# Nanobody variants against a GPW/gp25 family protein

The target is a GPW/gp25 family protein from Kordiimonadales, possibly one domain of it; residues in both chains are numbered sequentially.

Target sequence: MVTLEEDIVQSLIILLGTTPGERPMRPDYGCDLHRYLFEELDDSLCRYLRNLIQIAINRYEPRIDLNSVEYRADTAIGLIEFDIVYSVRTTSKVGNIVYPLYLEGGQPA

Starting nanobody, the initial reference: QVQLQESGGGLVQAGGSLRLSCAASGSIGSIIGRTWYRQAPGKQREWVATMLGDGTTDYASSVEGRFTLSRDNAKNTVYLQMNSLKPEDTAVYYCNLDDDDGEYWGQGTQVTVSS

Co-folded model of the target and the binder:
Amino acid sequence: MVTLEEDIVQSLIILLGTTPGERPMRPDYGCDLHRYLFEELDDSLCRYLRNLIQIAINRYEPRIDLNSVEYRADTAIGLIEFDIVYSVRTTSKVGNIVYPLYLEGGQPA
Amino acid sequence: QVQLQESGGGLVQAGGSLRLSCAASGSIGSIIGRTWYRQAPGKQREWVATMLGDGTTDYASSVEGRFTLSRDNAKNTVYLQMNSLKPEDTAVYYCNLDDDDGEYWGQGTQVTVSS
């Protein structure tokens, strides 16, 4: 049996890992992060993906109030880590996850 | 460089309305998003609403139905219309602009909702 807090974490991971269109009964569900796997890692891309994450969470995870999404990037390995901070509505407890996204695109030539 | 100028904050009774403005000036690139955040004393900053460059809007569930984003592209200004205000909406409201060159923040404007 998972706690509410554990279930929310699992739901966020599933949401962010799901590409829209993968779920026939919920074609808008997900976050289109994988569309950008072959893009060059730069700060503009990170900010765009952060905004996509904010919107997806607000639409599809109603048990939380989203506080912030911050990011840090490691261009040497193509990694963006999103630090997602939220408040659980029923308990008012603050939670957070770090969601890693590894880009397969090359570094700038 | 982009400068953001917030206005429209103040003191209002519960159930009242305010309209916040965030005017952008300077060398504004391709807009990725324009966002309002808020922070109450002793609490973490909270996302309120975002307008993407194409005009798509989304809102935190705590404000949906009560707050509305709009924009005036000729003035590079976004507005946050806040209706049916509650004491829980009391916070410093910050605007944020992401463009293709950087991320920019306003200074914050205080909104106080009395019961």

The structures and outcomes below are all computed, a model's view of the interface and not laboratory findings.

## CDR2 and CDR3 on the target helices

One variant carries two mutations, leucine 52 to glutamate in CDR2 and glycine 102 to aspartate in CDR3. In the reference, Leu52 rests against Asn51 and Ile55 of the target, while Gly102 makes only slight contact with the target's Arg47. The double variant is expected to be a weaker binder, and the reference stays. The model settles on no reliable placement for it, so there are no new contacts to read. A likely factor is the charge that glutamate brings to a spot beside the nonpolar Ile55, but the two mutations came together and their effects can't be separated.

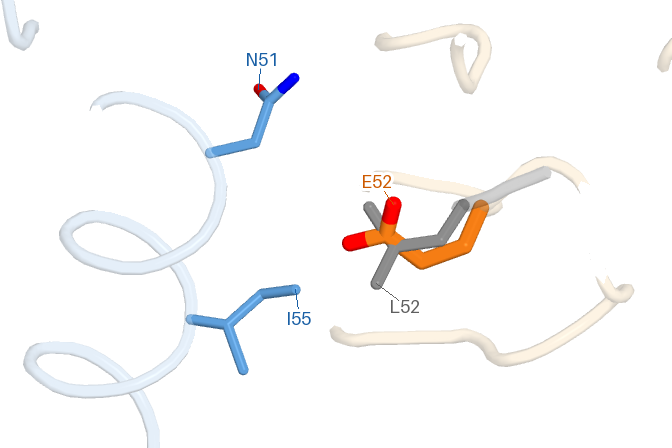
Leucine 52 to glutamate, laid onto the earlier design's pose, with the old side chain in gray, the new one in orange and target residues Asn51 and Ile55 in blue. The close-ups each come from a single predicted structure, whose polar contacts are dashed; the text counts only contacts that most of the models share.

Another variant pairs aspartate 58 to methionine in CDR2 with aspartate 98 to tryptophan in CDR3. Asp58 touches the target's Ile55, hydrogen-bonds to Asn58 and forms a salt bridge with Arg59. Asp98 lies against Arg47, forms salt bridges with both Arg47 and Arg50, and hydrogen-bonds to Asn51. The modelled interaction gets weaker, and the reference is kept. Again the predicted pose is too uncertain to supply contacts. Both mutations remove a negative charge that faces target arginines, which probably matters, though neither can be blamed alone.

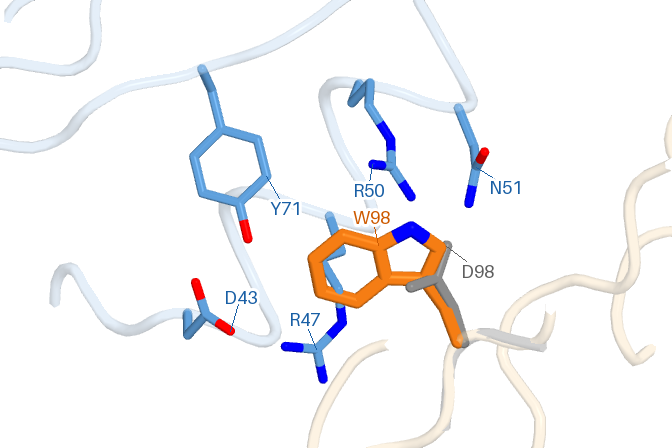
Aspartate 98 to tryptophan, laid onto the earlier design's pose, with target residues Asp43, Arg47, Arg50, Asn51 and Tyr71.

## CDR3 at Arg47 and Arg50

Here aspartate 98 to tyrosine is the only mutation, at the CDR3 position that bridges the target's Arg47 and Arg50 and hydrogen-bonds to Asn51. The variant is expected to be a weaker binder than the reference, which stands. No dependable pose emerges. Tyrosine is polar and could still hydrogen-bond, but it has no negative charge to offer two arginines, and that is the probable cost.

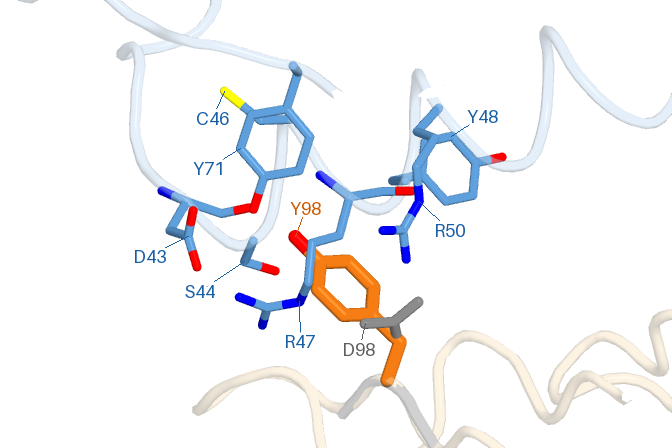
Aspartate 98 to tyrosine, laid onto the earlier design's pose, with target residues Asp43, Ser44, Cys46, Arg47, Tyr48, Arg50 and Tyr71.

The next variant has glycine 102 to valine, near the end of CDR3, where the glycine only grazes the target's Arg47. Its modelled interaction is weaker, so the reference doesn't change. The pose is not resolved with any confidence. Valine adds bulk where there was no side chain, and the loop may have little room for it.

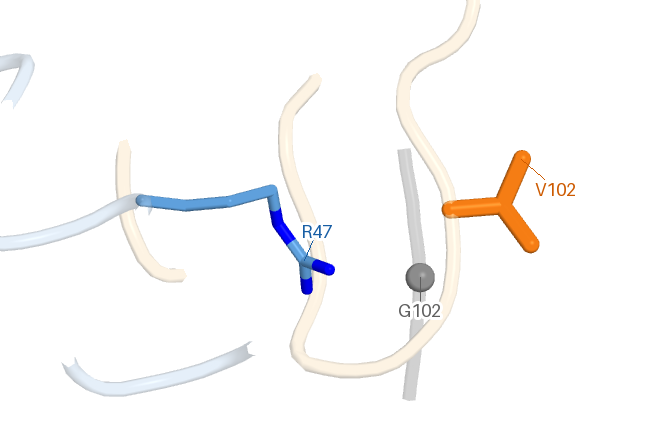
Glycine 102 to valine, with target residue Arg47.

Aspartate 98 to lysine returns to the residue that holds Arg47 and Arg50 by salt bridges and Asn51 by a hydrogen bond. This variant, too, is predicted to bind more weakly, and it is not carried forward. The model gives no trustworthy placement. Lysine reverses the charge, so repulsion from the two target arginines would be expected in place of attraction.

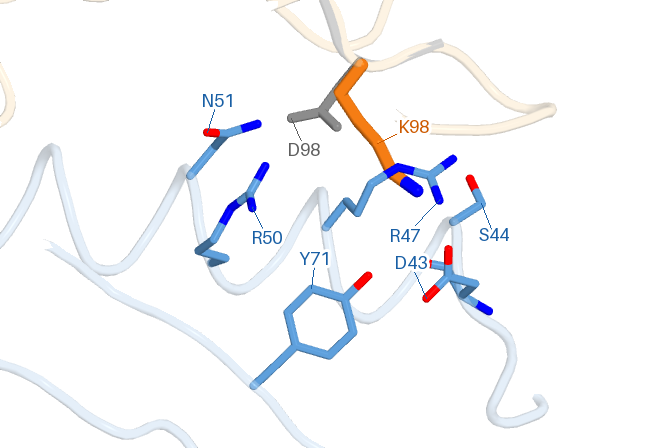
Aspartate 98 to lysine, laid onto the earlier design's pose, with target residues Asp43, Ser44, Arg47, Arg50, Asn51 and Tyr71.

Asparagine 96 to glutamine falls at the start of CDR3, where the asparagine has only marginal contact with the target's Arg50. The variant is expected to be a much stronger binder and becomes the new reference. Gln96 itself touches Arg50 no more than Asn96 did. The visible difference is elsewhere: the backbone of Gly102 now hydrogen-bonds to Arg47. The longer side chain may help the loop settle, but the contacts don't show how.

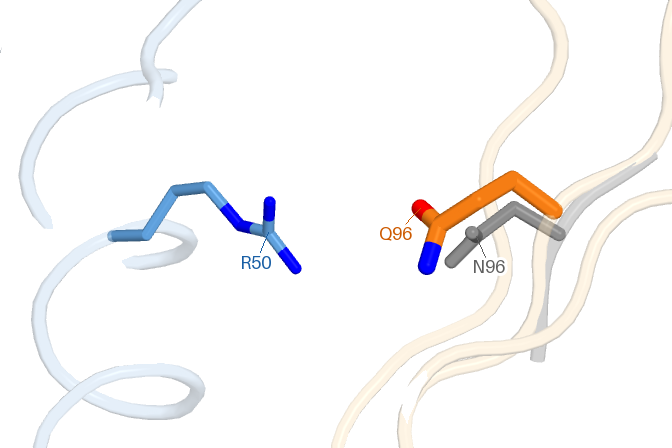
Asparagine 96 to glutamine, with target residue Arg50.

## CDR2 beside Asn58 and Arg59

The mutation tyrosine 59 to asparagine lies in CDR2, where the backbone of Tyr59 hydrogen-bonds to the target's Asn58. With it, the modelled interaction gets stronger, and this variant becomes the reference. The backbone of Asn59 keeps the same hydrogen bond, and no other contact changes. The listed contacts therefore don't explain the gain; they show only that the tyrosine side chain was not needed for this bond.

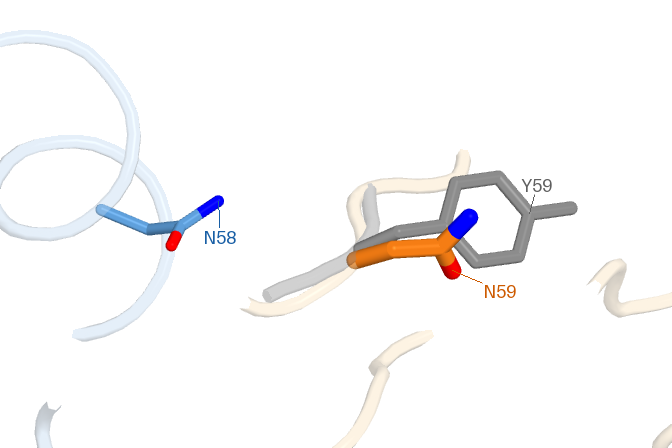
Tyrosine 59 to asparagine, with target residue Asn58.

Two mutations are combined next: aspartate 58 to glutamate in CDR2 and aspartate 101 to threonine in CDR3. Asp58 now touches both Ile55 and Arg59 of the target, hydrogen-bonds to Asn58 and forms a salt bridge with Arg59. Asp101 has only faint contact with Arg47. The pair is expected to be a stronger binder, and it is carried forward as the reference. Glu58 keeps the hydrogen bond and the salt bridge and adds contact with Asn58, while Thr101 is as peripheral as Asp101 was. Glutamate's extra length may account for the wider contact, but the share of the gain owed to each mutation is unknown.

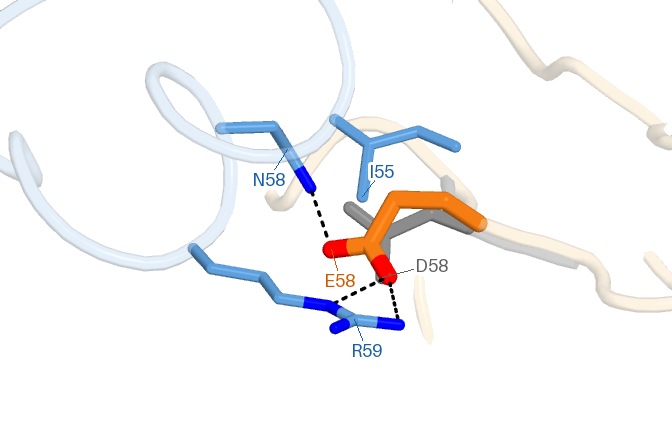
Aspartate 58 to glutamate, with target residues Ile55, Asn58 and Arg59.

Glutamate 58 to isoleucine then alters that same CDR2 position, which contacts Ile55, Asn58 and Arg59 and holds the last two by hydrogen bond and salt bridge. The predicted binding is much weaker, and the reference is retained. Ile58 still touches Ile55 and Arg59 but loses both polar links. Trp47 of the nanobody also gives up its contact with Leu66 and its backbone bond with Asn67, and the backbone bond to Arg47 passes from Gly102 to Asp100. A nonpolar side chain cannot replace the charge opposite Arg59, which is the likeliest reason.

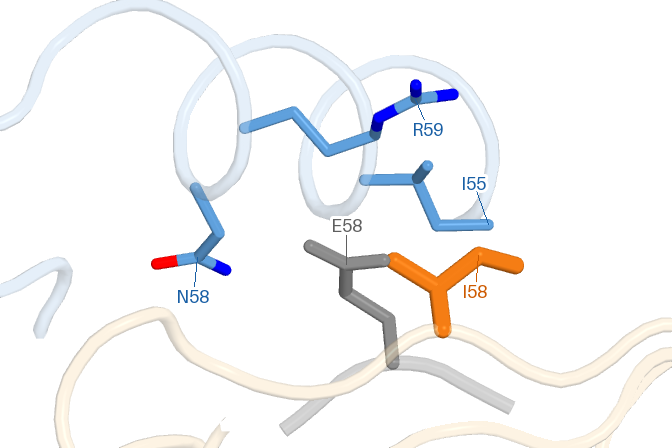
Glutamate 58 to isoleucine, with target residues Ile55, Asn58 and Arg59.

## The acidic face of CDR3

This variant changes two neighbours, aspartate 98 to asparagine and aspartate 99 to tyrosine. In the reference, Asp98 lies against Arg47, forms a salt bridge with Arg50 and hydrogen-bonds to Asn51; Asp99 uses its backbone to hydrogen-bond to Arg47. The double variant is expected to be a weaker binder, and the reference remains. Asn98 hydrogen-bonds to both arginines, and the backbone bond at position 99 survives, but the salt bridge and the bond to Asn51 are gone. Ile32 also loses contact with Arg47, as does the Gly102 backbone. Uncharged asparagine probably holds the arginines less firmly than aspartate, though Tyr99 may contribute to the loss.

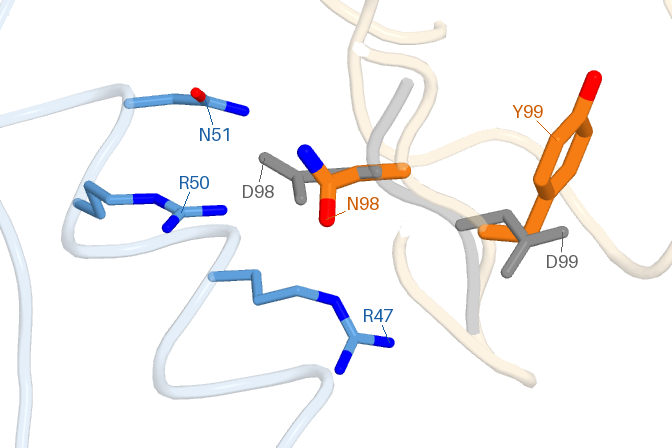
Aspartate 98 to asparagine and aspartate 99 to tyrosine, with target residues Arg47, Arg50 and Asn51.

Glutamate 103 to tryptophan changes the far end of CDR3. Glu103 forms a salt bridge with the target's Arg50, although it also sits near the like-charged Glu70. The modelled interaction becomes much weaker, and the mutation is dropped. Trp103 still lies against Arg50, but without a salt bridge, and Trp47 loses its backbone bond with Asn67. The contact with Arg50 seems to depend on charge more than on surface.

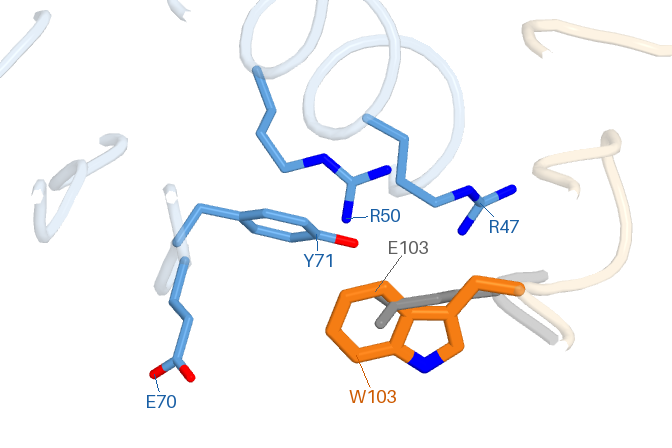
Glutamate 103 to tryptophan, with target residues Arg47, Arg50, Glu70 and Tyr71.

## CDR1 and the centre of the interface

In CDR1, the mutation is isoleucine 32 to proline. Ile32 nestles against Ser44, Arg47 and Tyr48 of the target. The variant is predicted to be a much weaker binder, leaving the reference in place. Its pose is too uncertain to read. Proline is smaller and stiffens the backbone, so it may both fill the site less well and disturb the loop.

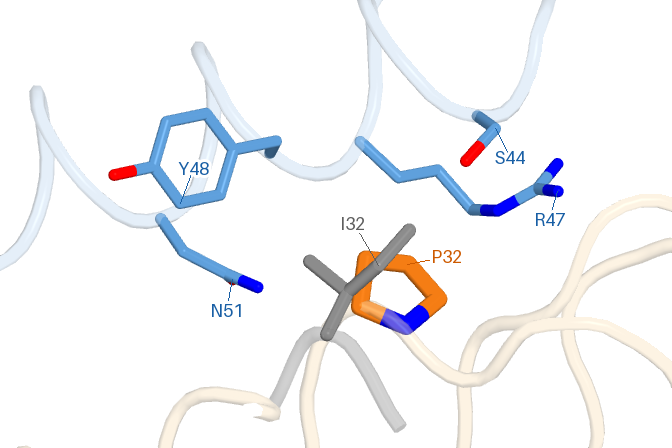
Isoleucine 32 to proline, with target residues Ser44, Arg47, Tyr48 and Asn51.

Glutamate 58 to tyrosine and glutamate 103 to tryptophan are made together, replacing the residues that form salt bridges with the target's Arg59 and Arg50 respectively. The pair is expected to bind far more weakly, and the reference holds. The model finds no convincing arrangement. Two negative charges facing arginines are lost at once, a plausible cause, though the contribution of Tyr58 can't be isolated.

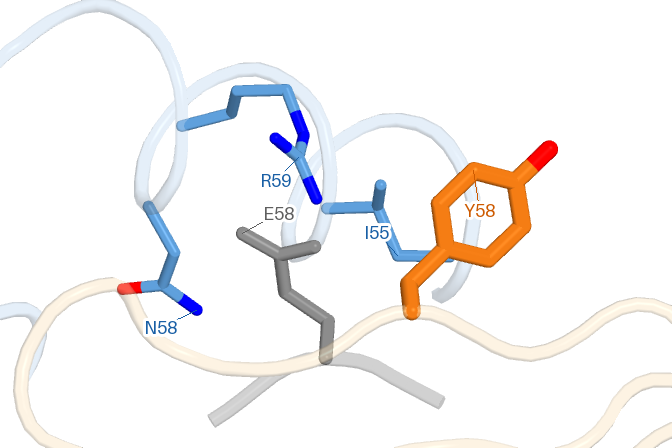
Glutamate 58 to tyrosine, with target residues Ile55, Asn58 and Arg59.

Threonine 35 to lysine is in CDR1, where the threonine has light contact with Asn51 and Gln54 of the target. The modelled interaction is much weaker, and the variant is set aside. Lys35 does gain hydrogen bonds to Asn51 and Gln54, but it places a positive charge near Arg50. Trp47 meanwhile loses its contacts with Gln54 and Leu66 and its backbone bond with Asn67. Repulsion from Arg50, along with the disturbed tryptophan, probably outweighs the new bonds.

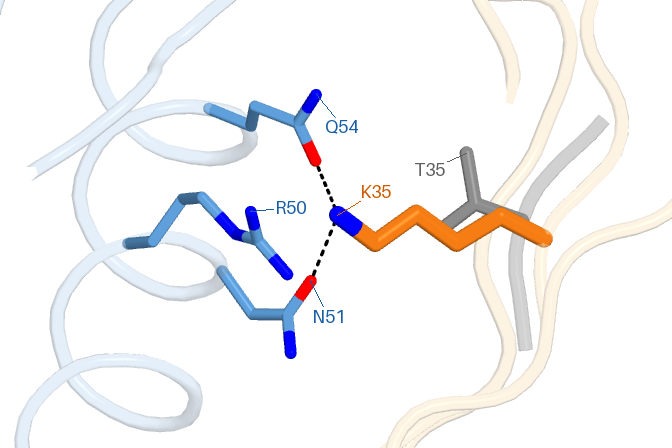
Threonine 35 to lysine, with target residues Arg50, Asn51 and Gln54.

## Gly102 and Leu52

Glycine 102 to threonine revisits the CDR3 residue whose backbone now hydrogen-bonds to the target's Arg47. The variant is expected to be a weaker binder, so the reference is unchanged. Thr102 loses that bond and only brushes Arg47. Asp98 gains a salt bridge with Arg47, but Ile32 loses its contact there. As with valine, a side chain at this position may crowd the loop.

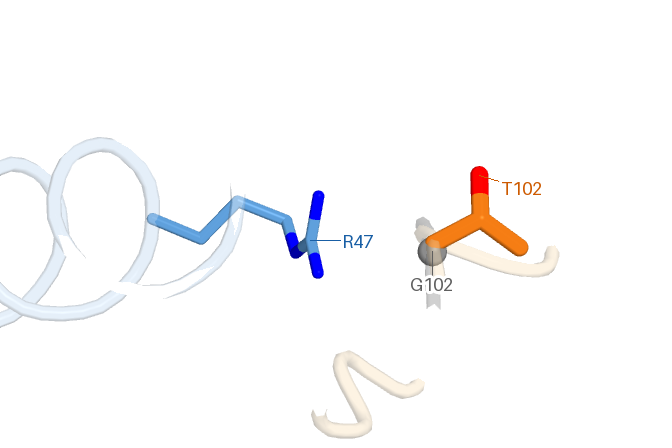
Glycine 102 to threonine, with target residue Arg47.

Leucine 52 to phenylalanine changes the CDR2 residue that rests against Asn51 and Ile55. The predicted interaction is far weaker, and the leucine stays. No reliable pose is available. Phenylalanine is nonpolar too, so its larger size is the more likely difficulty.

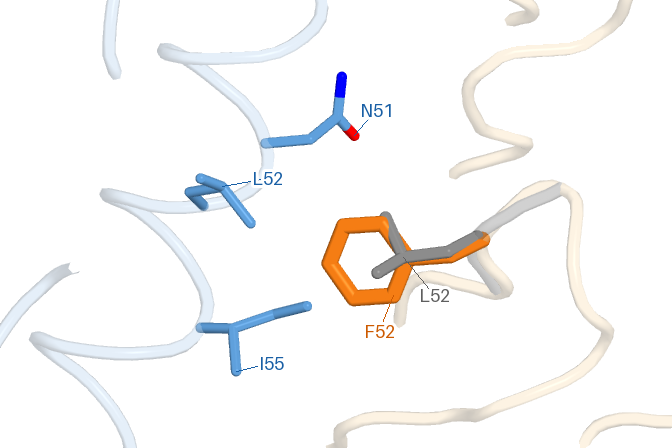
Leucine 52 to phenylalanine, laid onto the earlier design's pose, with target residues Asn51, Leu52 and Ile55.

## The complete interface

The best design is the standing reference, which differs from the start by asparagine 96 to glutamine, tyrosine 59 to asparagine, aspartate 58 to glutamate and aspartate 101 to threonine. It is predicted to be a much stronger binder than the starting nanobody, and its modelled interface is confident.

Final sequence: QVQLQESGGGLVQAGGSLRLSCAASGSIGSIIGRTWYRQAPGKQREWVATMLGDGTTENASSVEGRFTLSRDNAKNTVYLQMNSLKPEDTAVYYCQLDDDTGEYWGQGTQVTVSS

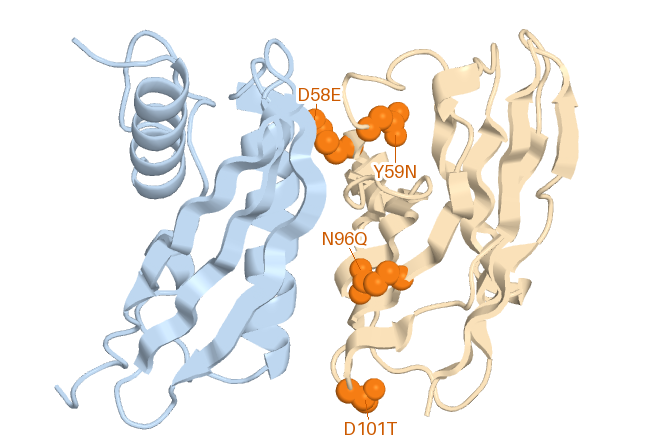
The whole final complex, with the target in pale blue, the nanobody in pale orange and the side chains that differ from the start as orange spheres.

## What this target wants from a binder

The predictions favor acidic side chains opposite the target's arginines. Position 98 works best as aspartate, facing Arg47 and Arg50: tyrosine and lysine each weaken the modelled interaction alone, and tryptophan and asparagine do so in company. Position 103 favors glutamate for Arg50. Position 58 favors an acid for Asn58 and Arg59, and isoleucine there is costly; glutamate may improve on aspartate, but it arrived together with threonine 101.

Between these charges, the predictions favor fitted nonpolar side chains: isoleucine at 32 against Ser44, Arg47 and Tyr48, and leucine at 52 against Asn51 and Ile55. Phenylalanine at 52 appears too large. Position 102 is best left as glycine, since valine and threonine both do worse there. Glutamine at 96 and asparagine at 59 are favored, for reasons the contacts don't reveal.

What to avoid is added positive charge near Arg47 and Arg50, as with lysine at 35 or 98, and any trade of a salt bridge for aromatic or nonpolar surface.